A binder to this site on an MmcQ/YjbR family DNA-binding protein from Maritalea faced a mixed chemical problem. Aromatic and aliphatic side chains lay among charged residues of both signs and loops with exposed backbone, so covering the nonpolar surface also meant accommodating the polar groups around it. Every structure described here was a computed model of binder and target together, and every outcome was a prediction drawn from such models, not a measurement.

The target sequence was: MLSREEFEAYCFALPHTTHVVQWGNASVFKIGGKIFAIYSRWDTEDKDIISFKASDDSFRILPEQTGIAPAKYLARAKWVQVNEDAGWSAEDFHAYIENAYKIVFAKLPKKVKDTL

The starting design, an 85-residue minibinder, was: GKELEREIERAMDRFIEDEFDKEISKEEIEKRALKMFKKVYKKHPSEGAYKEIKKAAKKFVKKVFDSSNYYVNSFISRLEKALNQ

Predicted structure:
């Protein structure tokens, strides 16, 4: 499981990201004004979770793994959440967070993309 | 009852889904949350609904906005005022 500091360091290193702490202490990262990744404790099990925008395939497949579920509040938008029980490496988190960034970036209006 | 609890839960989930990705202040989110709870109350106004909505709102605020007792009590006080209008 990434720490909050490791999560933030990785997300800050992606191009043109912005950051807010919102919704009770969630660490929220955005590209072009749209969220792509969140570090929070929204799970009822009182565990740290990392939530991210998933591809259609990942949203269907990933929740079959232990420690991975459709993201609370964001399932309709095809987000997943991952806790420590998934046993993911830092590289696993980085790959899926980067993919979330790319998915959200690709869907930004052209006007917004041109300003980044 | 259980139907009211489900309606409150559905309203809270829809609220978060609608507001989460918006560029608005915490104060504006709070105002919109109060309006959401008031709408649910007005559909089924009763002493039971009043109590259930306050209970749900307390959990909501602790989890989503802020867990401090001062903040929670302030929000609930604002909610009580809104529900009595």
């Amino acid at each position: 499981m990434l720490s909050r500091e490791e999560f933030e360091a990785y997300c800050f290193a992606l191009p043109h990201t912005t950051h807010v702490v919102q919704w009770g202490n969630a660490s929220v990262f955005k590209i072009g004004g749209k969220i792509f990744a969140i570090y929070s404790r929204w799970d009822t099990e009182d565990k740290d979770i990392i939530s991210f925008k998933a591809s259609d395939d990942s949203f269907r497949i990933l929740p079959e793994q232990t420690g991975i579920a459709p993201a609370k509040y964001l399932a309709r938008a095809k987000w997943v959440q991952v806790n420590e029980d998934a046993g993911w490496s830092a590289e696993d988190f980085h790959a899926y967070i980067e993919n979330a960034y790319k998915i959200v970036f690709a869907k930004l209006p052209k006007k917004v993309k041109d300003t980044l | 009852g259980k139907e009211l609890e489900r309606e409150i839960e559905r309203a809270m989930d829809r609220f978060i889904e609608d507001e989460f990705d918006k560029e608005i202040s915490k104060e504006e989110i709070e105002k919109r949350a109060l309006k959401m709870f008031k709408k649910v109350y007005k559909k089924h106004p009763s002493e039971g609904a009043y109590k259930e909505i306050k209970k749900a709102a307390k959990k909501f605020v602790k989890k989503v906005f802020d867990s401090s007792n001062y903040y929670v009590n302030s929000f609930i006080s604002r909610l009580e005022k809104a529900l009595n209008q």

Each candidate carried changes chosen by a script and was compared with the parent, the best design up to that point. All changes were made in the binder.

The first candidate was F15W/K63I. F15, in helix 1, had rested on target W23, while K63, in helix 3, had lain against target W42 and hydrogen-bonded to its backbone, close to the like charge of target K72. The candidate came out behind in the prediction. It could not be placed reliably on the target, so neither the larger ring nor the loss of a polar side chain could be singled out.

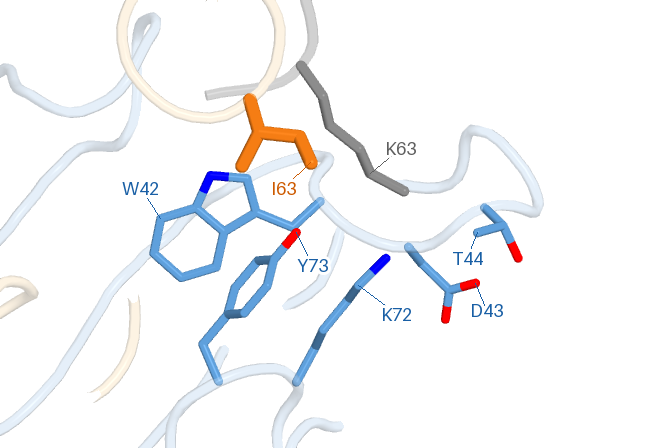
K63I is overlaid on the parent's pose near target W42, D43, K72 and Y73, with the old side chain in gray, the new one in orange and target residues in blue. Each close-up shows one of several predicted models, with close polar atoms joined by dashes; a bond that most other predictions lack is treated as absent in the text.

E17W/F20T altered two positions in helix 1. E17 had formed a salt bridge with target R76, and F20 had sat among target W23, I35, I38, W42 and L74. Together the changes were expected to hurt, and the model gave no dependable binding position. A small, polar threonine would probably fill that hydrophobic pocket poorly, although the change at position 17 may have contributed.

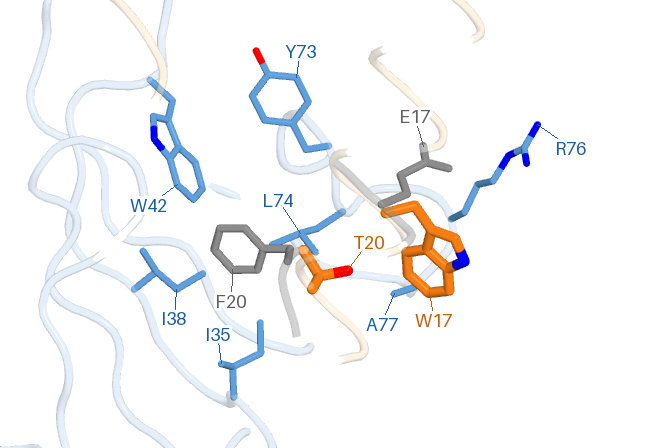
F20T and E17W are overlaid on the parent's pose among target I35, I38, W42, L74 and R76.

In F20V/E23S, the same phenylalanine was replaced along with E23, a loop residue that had paired with target K30. This candidate fell behind the parent in the prediction, and its placement was uncertain. Valine kept the nonpolar character but lacked the ring's reach, and serine could not form a salt bridge; either loss might have been responsible.

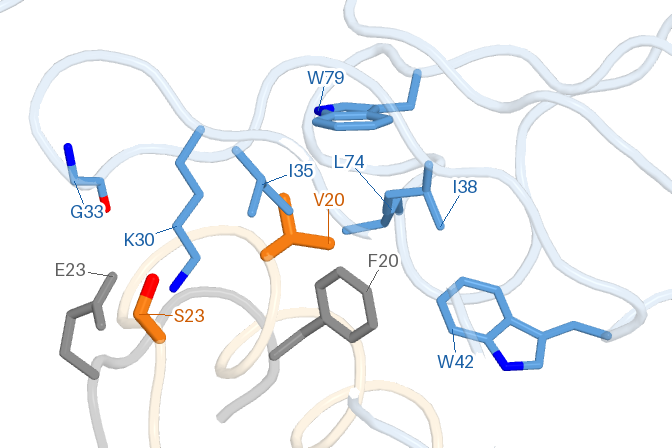
F20V and E23S are overlaid on the parent's pose beside target K30, I35, I38, W42, L74 and W79.

D21H/K22M lay in the loop after helix 1. D21 had made a salt bridge with target K34 and a hydrogen bond to the backbone of target I35, whereas K22 had only grazed target K30. The prediction put the candidate behind, with no well-defined complex. Since D21 had made the more substantial contacts, its replacement seemed the likelier cause.

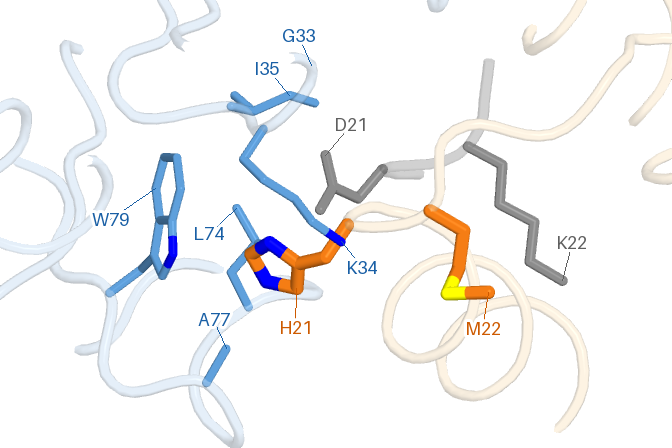
D21H and K22M are shown with target G33, K34 and I35.

I16V removed one carbon from a helix 1 side chain that had leaned on target Y73. It came out about level in the prediction and was not kept. Valine still reached Y73, and binder V64 now touched that ring too, which suggested that the patch could absorb a small loss of bulk.

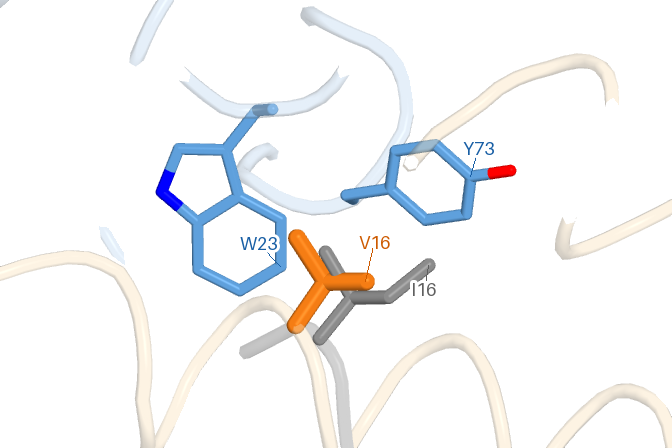
I16V is shown with target W23 and Y73.

K63D reversed the charge of the lysine that had bonded to the backbone of target W42 near target K72. The candidate came out far ahead in the prediction and became the parent. The aspartate hydrogen-bonded to target Y73 and to the backbone of target D43, lay against W42 and Y73, and bonded to W42 through its own backbone. In helix 1, M12 gained contact with target Y73, and I16 with target W23 and L74. A short hydrogen-bond acceptor apparently suited the space between these target loops, enough to outweigh the nearby negative charge of D43 and the loss of two links, from binder E17 to target R76 and from binder F65 to target G24.

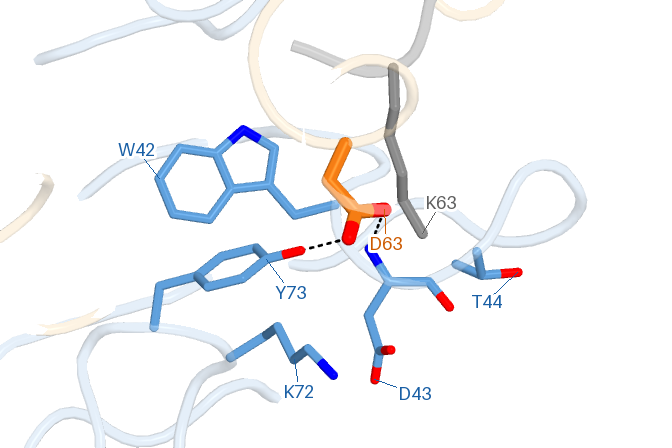
K63D is shown among target W42, D43, T44, K72 and Y73.

D63N put a neutral amide in place of the carboxylate that had linked target D43 and Y73. The change was expected to hurt. Asparagine preserved the hydrogen bonds but no longer nestled against target W42, and binder K59 lost a salt bridge with target D43 while binder E17 regained one with target R76. In this parent, charge or close fit seemed to add something beyond hydrogen bonding.

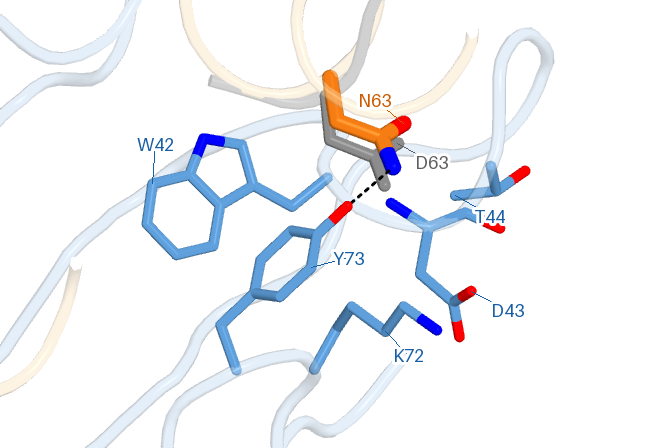
D63N is shown among target W42, D43, K72 and Y73.

K62R/D63E lengthened that same aspartate and replaced its neighbor K62, which had held no consistent contact. The pair finished behind in the prediction. Glutamate reached target K72 in a salt bridge and kept the bond to target Y73, but gave up the contacts with target W42 and the backbone of target D43; R62 merely brushed target E45. The extra methylene had probably carried the carboxylate beyond its backbone partner, though the two changes were not separated.

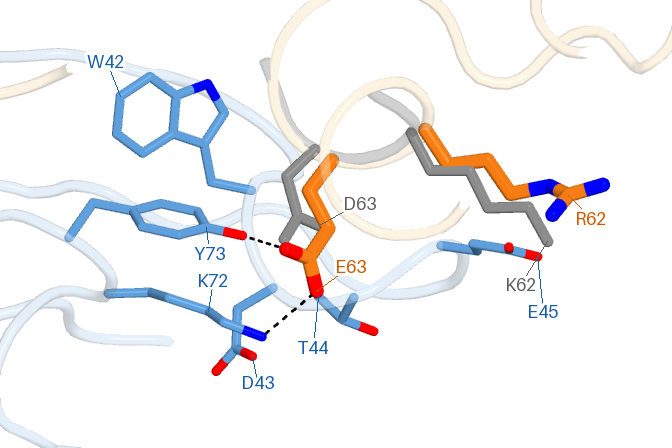
D63E and K62R are shown with target W42, D43, E45, K72 and Y73.

D21Q replaced the loop aspartate that had engaged target K34 and I35 through its side chain and target K30 through its backbone. The prediction placed it far behind. Glutamine kept the hydrogen bond to I35 but lost the K34 salt bridge and the K30 bond. Next door, binder F20 lost contact with target L74 and W79 and its hydrogen bond to target W23, while picking up target V28. The aspartate therefore appeared both to pair with a charge and to help seat the adjacent ring.

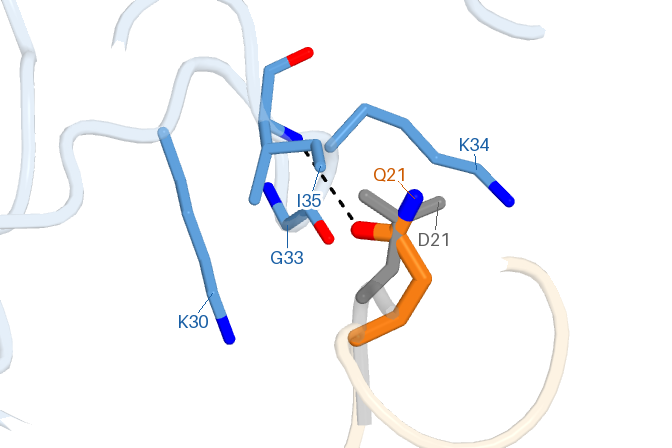
D21Q is shown with target K30, G33, K34 and I35.

E9Q/F65L involved E9 in helix 1, which had no lasting contact, and F65 in helix 3, which had skimmed target G24. These changes were expected to help, and both were carried forward. Q9 lightly touched target K72 and Y73, and L65 remained at the fringe of G24. Elsewhere, the backbone of binder I24 gained a hydrogen bond to target Q22, and binder E23 lay less closely against target K30. Such small shifts did not clearly explain the gain.

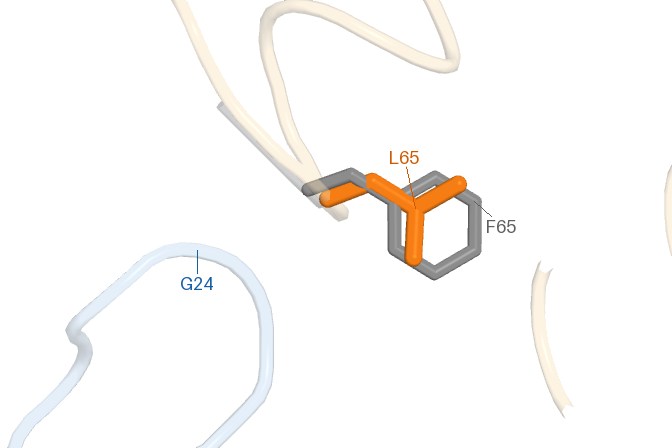
F65L is shown beside target G24.

D63P substituted proline for the aspartate bonded to target W42, D43 and Y73. It came out far behind in the prediction, and no credible binding arrangement emerged. Proline has neither a polar side chain nor a backbone amide hydrogen, so it probably removed hydrogen bonds and may also have distorted helix 3.

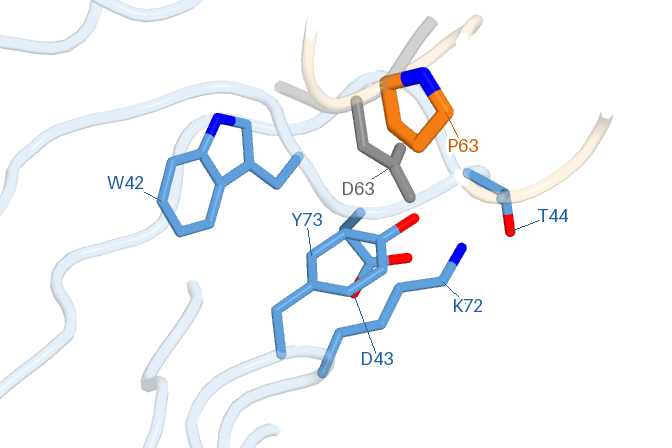
D63P is shown with target W42, D43, K72 and Y73.

F20I/E23Q changed the ring enclosed by target W23, I35, I38, W42, L74 and W79, together with the glutamate that had touched target V20 and paired with target K30. The combination was expected to hurt badly. Isoleucine reached only W23, I35 and W42 and lost the backbone bond to W23, while glutamine stayed on V20 without the salt bridge. An underfilled pocket was a plausible cause, perhaps compounded by the missing charge.

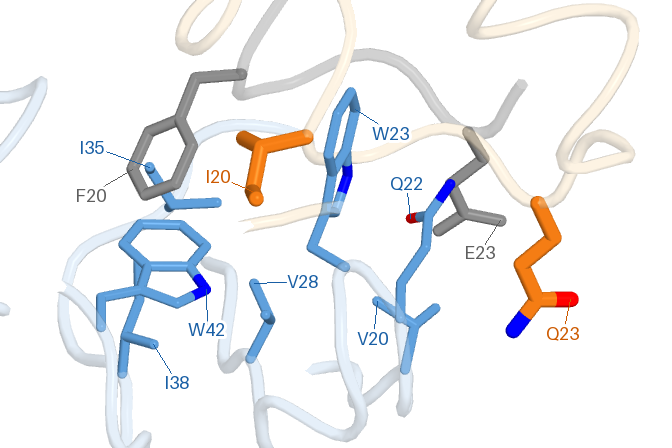
F20I and E23Q are shown with target V20, W23, I35, I38 and W42.

I29L/D63N joined a change in helix 2, where I29 had rested on target W23, to the amide form of the aspartate between target W42, D43 and Y73. The prediction was essentially unchanged, and the parent was retained. Leucine still touched W23 and asparagine reproduced the aspartate's contacts, although binder I24 lost its bond to target Q22. As D63N alone had fallen behind earlier, its cost seemed to depend on the surrounding sequence, whether I29L or the changes already adopted.

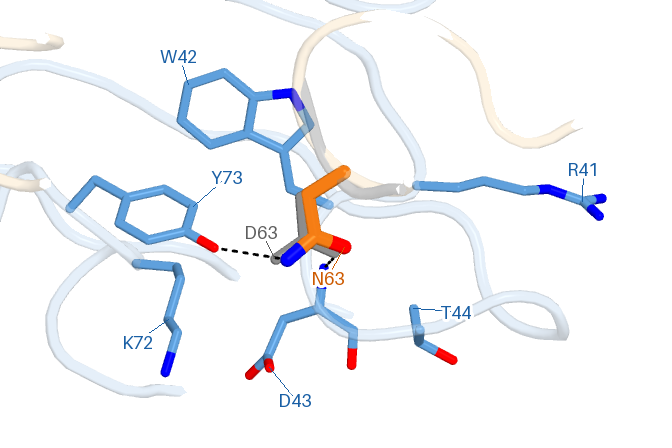
D63N is shown with target R41, W42, D43, K72 and Y73.

In Q9S/I16R, the glutamine had been in glancing contact with target K72 and Y73, and the isoleucine had lain against target W23, W42, Y73 and L74. The candidate trailed far behind in the prediction and had no trustworthy placement. Valine had been tolerated at position 16, so pushing a long, charged side chain into this nonpolar patch was the likely problem, though Q9S was not tested alone.

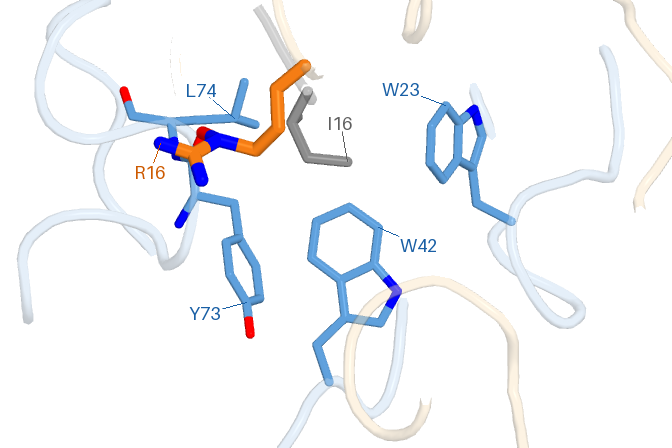
I16R is shown among target W23, W42, Y73 and L74.

R14E/I24L changed a helix 1 arginine that had stood near the like charge of target R76, and a loop isoleucine whose backbone had bonded to target Q22. It came out ahead in the prediction and became the parent. E14 formed a salt bridge with R76, and L24 kept the backbone bond. Binder D63 also gained a salt bridge with target K72, while binder R10 now lay near R76. Turning repulsion into attraction was an appealing explanation, but a contribution from leucine could not be excluded.

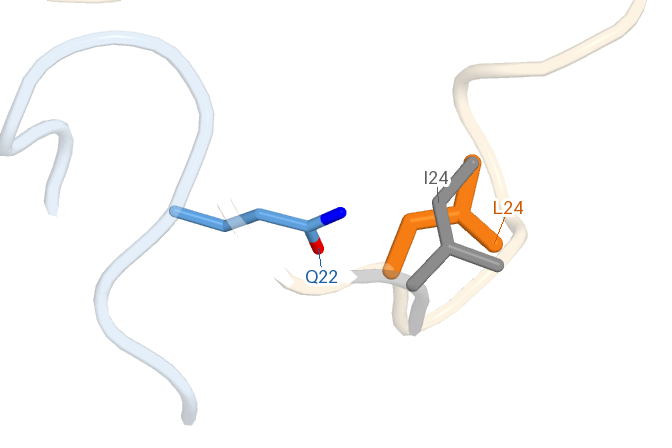
I24L is shown beside target Q22.

D21K reversed the charge of the aspartate that had paired with target K34 and bonded to target K30 and I35. The change was expected to hurt greatly, and the binder's position became uncertain. Lysine would presumably be repelled by K34, and its side chain could not accept a hydrogen bond from the target backbone.

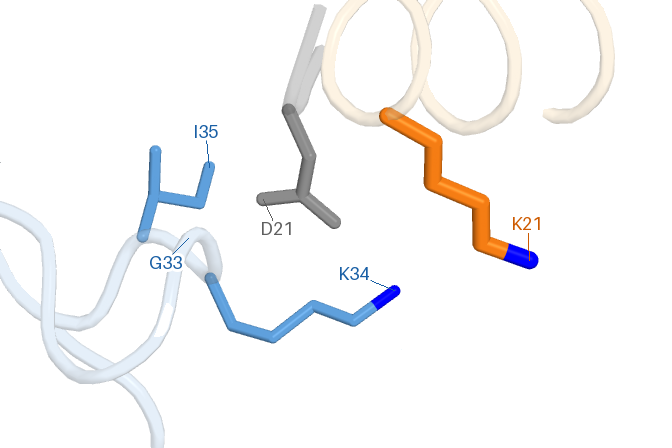
D21K is shown with target G33, K34 and I35.

F20L/D63N replaced the ring in the hydrophobic pocket and the aspartate that had contacted target W42, D43, K72 and Y73. The prediction left this candidate far behind. Leucine touched target W23, I35, I38 and L74 but missed W42 and W79 and lost the backbone bond to W23. Asparagine kept its hydrogen bonds but not the K72 salt bridge or the close fit against Y73, and binder I16 slipped off W42. Given the milder results with D63N before, the loss of the ring probably accounted for much of the decline.

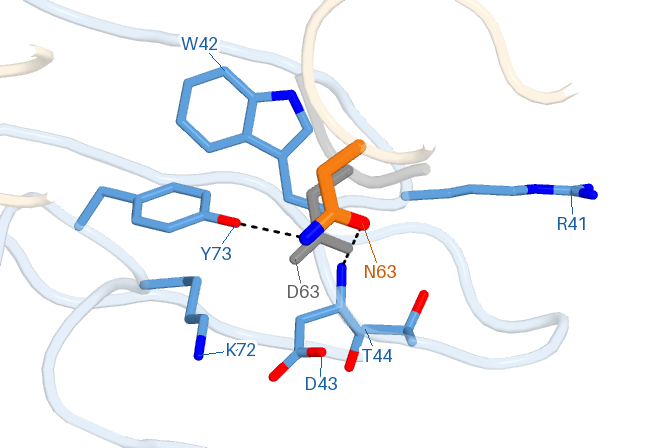
D63N is shown beside target W42, D43, T44, K72 and Y73.

Q9M/D21E altered the glutamine at the edge of target Y73 and lengthened the aspartate paired with target K34. It came out far behind in the prediction. Methionine found no stable partner. Glutamate kept the hydrogen bonds to target K30 and I35, yet lost the K34 salt bridge despite its negative charge, and binder I16 again left target W42. Side-chain length at position 21 thus seemed to matter as well as charge, although Q9M may have played a part.

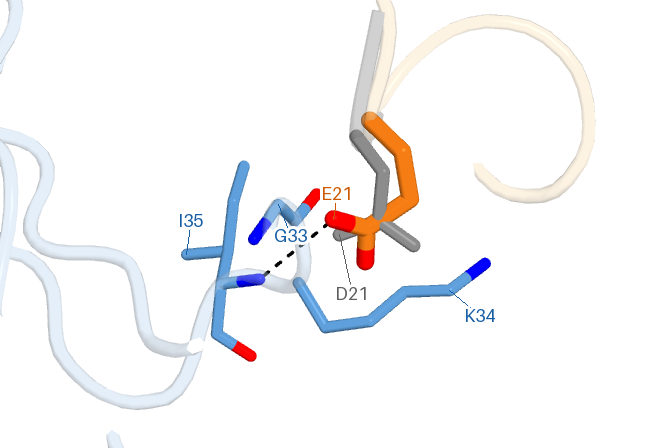
D21E is shown with target G33, K34 and I35.

F20E/K59Q changed the pocket phenylalanine and a helix 3 lysine that had lain against target D43, near target K72. The pair was expected to hurt severely, and no reliable complex was obtained. Burying a carboxylate among nonpolar side chains is costly, which made F20E the more probable cause.

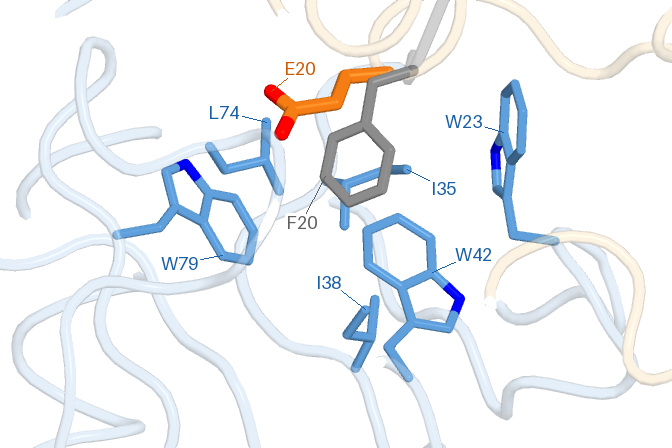
F20E is overlaid on the parent's pose among target W23, I35, I38, W42, L74 and W79.

The best design overall was the parent produced by R14E/I24L. It carried E9Q/R14E/I24L/K63D/F65L, had a confidently modelled interface, and came out far ahead of the starting design in the prediction.

Its sequence was: GKELEREIQRAMDEFIEDEFDKELSKEEIEKRALKMFKKVYKKHPSEGAYKEIKKAAKKFVKDVLDSSNYYVNSFISRLEKALNQ

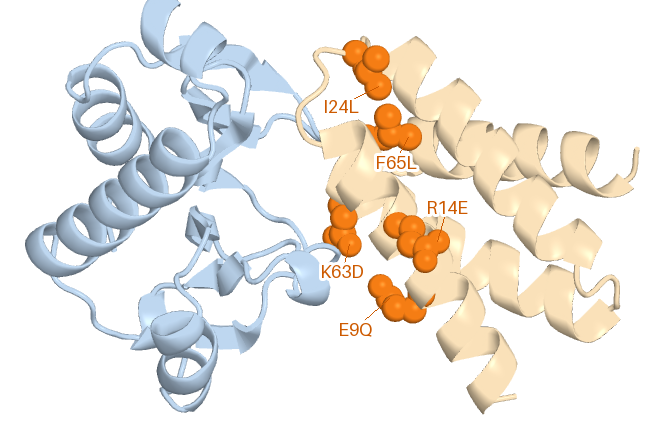
The whole final complex is shown with the target in pale blue, the binder in pale orange and the side chains that differ from the start as orange spheres.

Taken together, the predictions favored a hydrophobic center flanked by short acidic side chains. At the center, binder position 20 was best served by phenylalanine, which reached target W23, I35, I38, W42, L74 and W79, and position 16 by an aliphatic residue against target Y73. Binder M12, F15, I29 and V64 added cover over target W23 or Y73. On one flank, aspartate was favored at position 21, where it engaged target K34 and the backbone of target I35. On the other, aspartate at position 63 linked target W42, D43, K72 and Y73, with asparagine an adequate substitute in only one setting. Glutamates at positions 14 and 17 facing target R76, and at 23 facing target K30, complemented the basic rim, though none was tested alone. The predictions argued against neutral, basic or longer replacements at 21, and against lysine or proline at 63. On the evidence of paired changes, they also argued against smaller or polar residues at 20, arginine at 16, and isoleucine or glutamate at 63.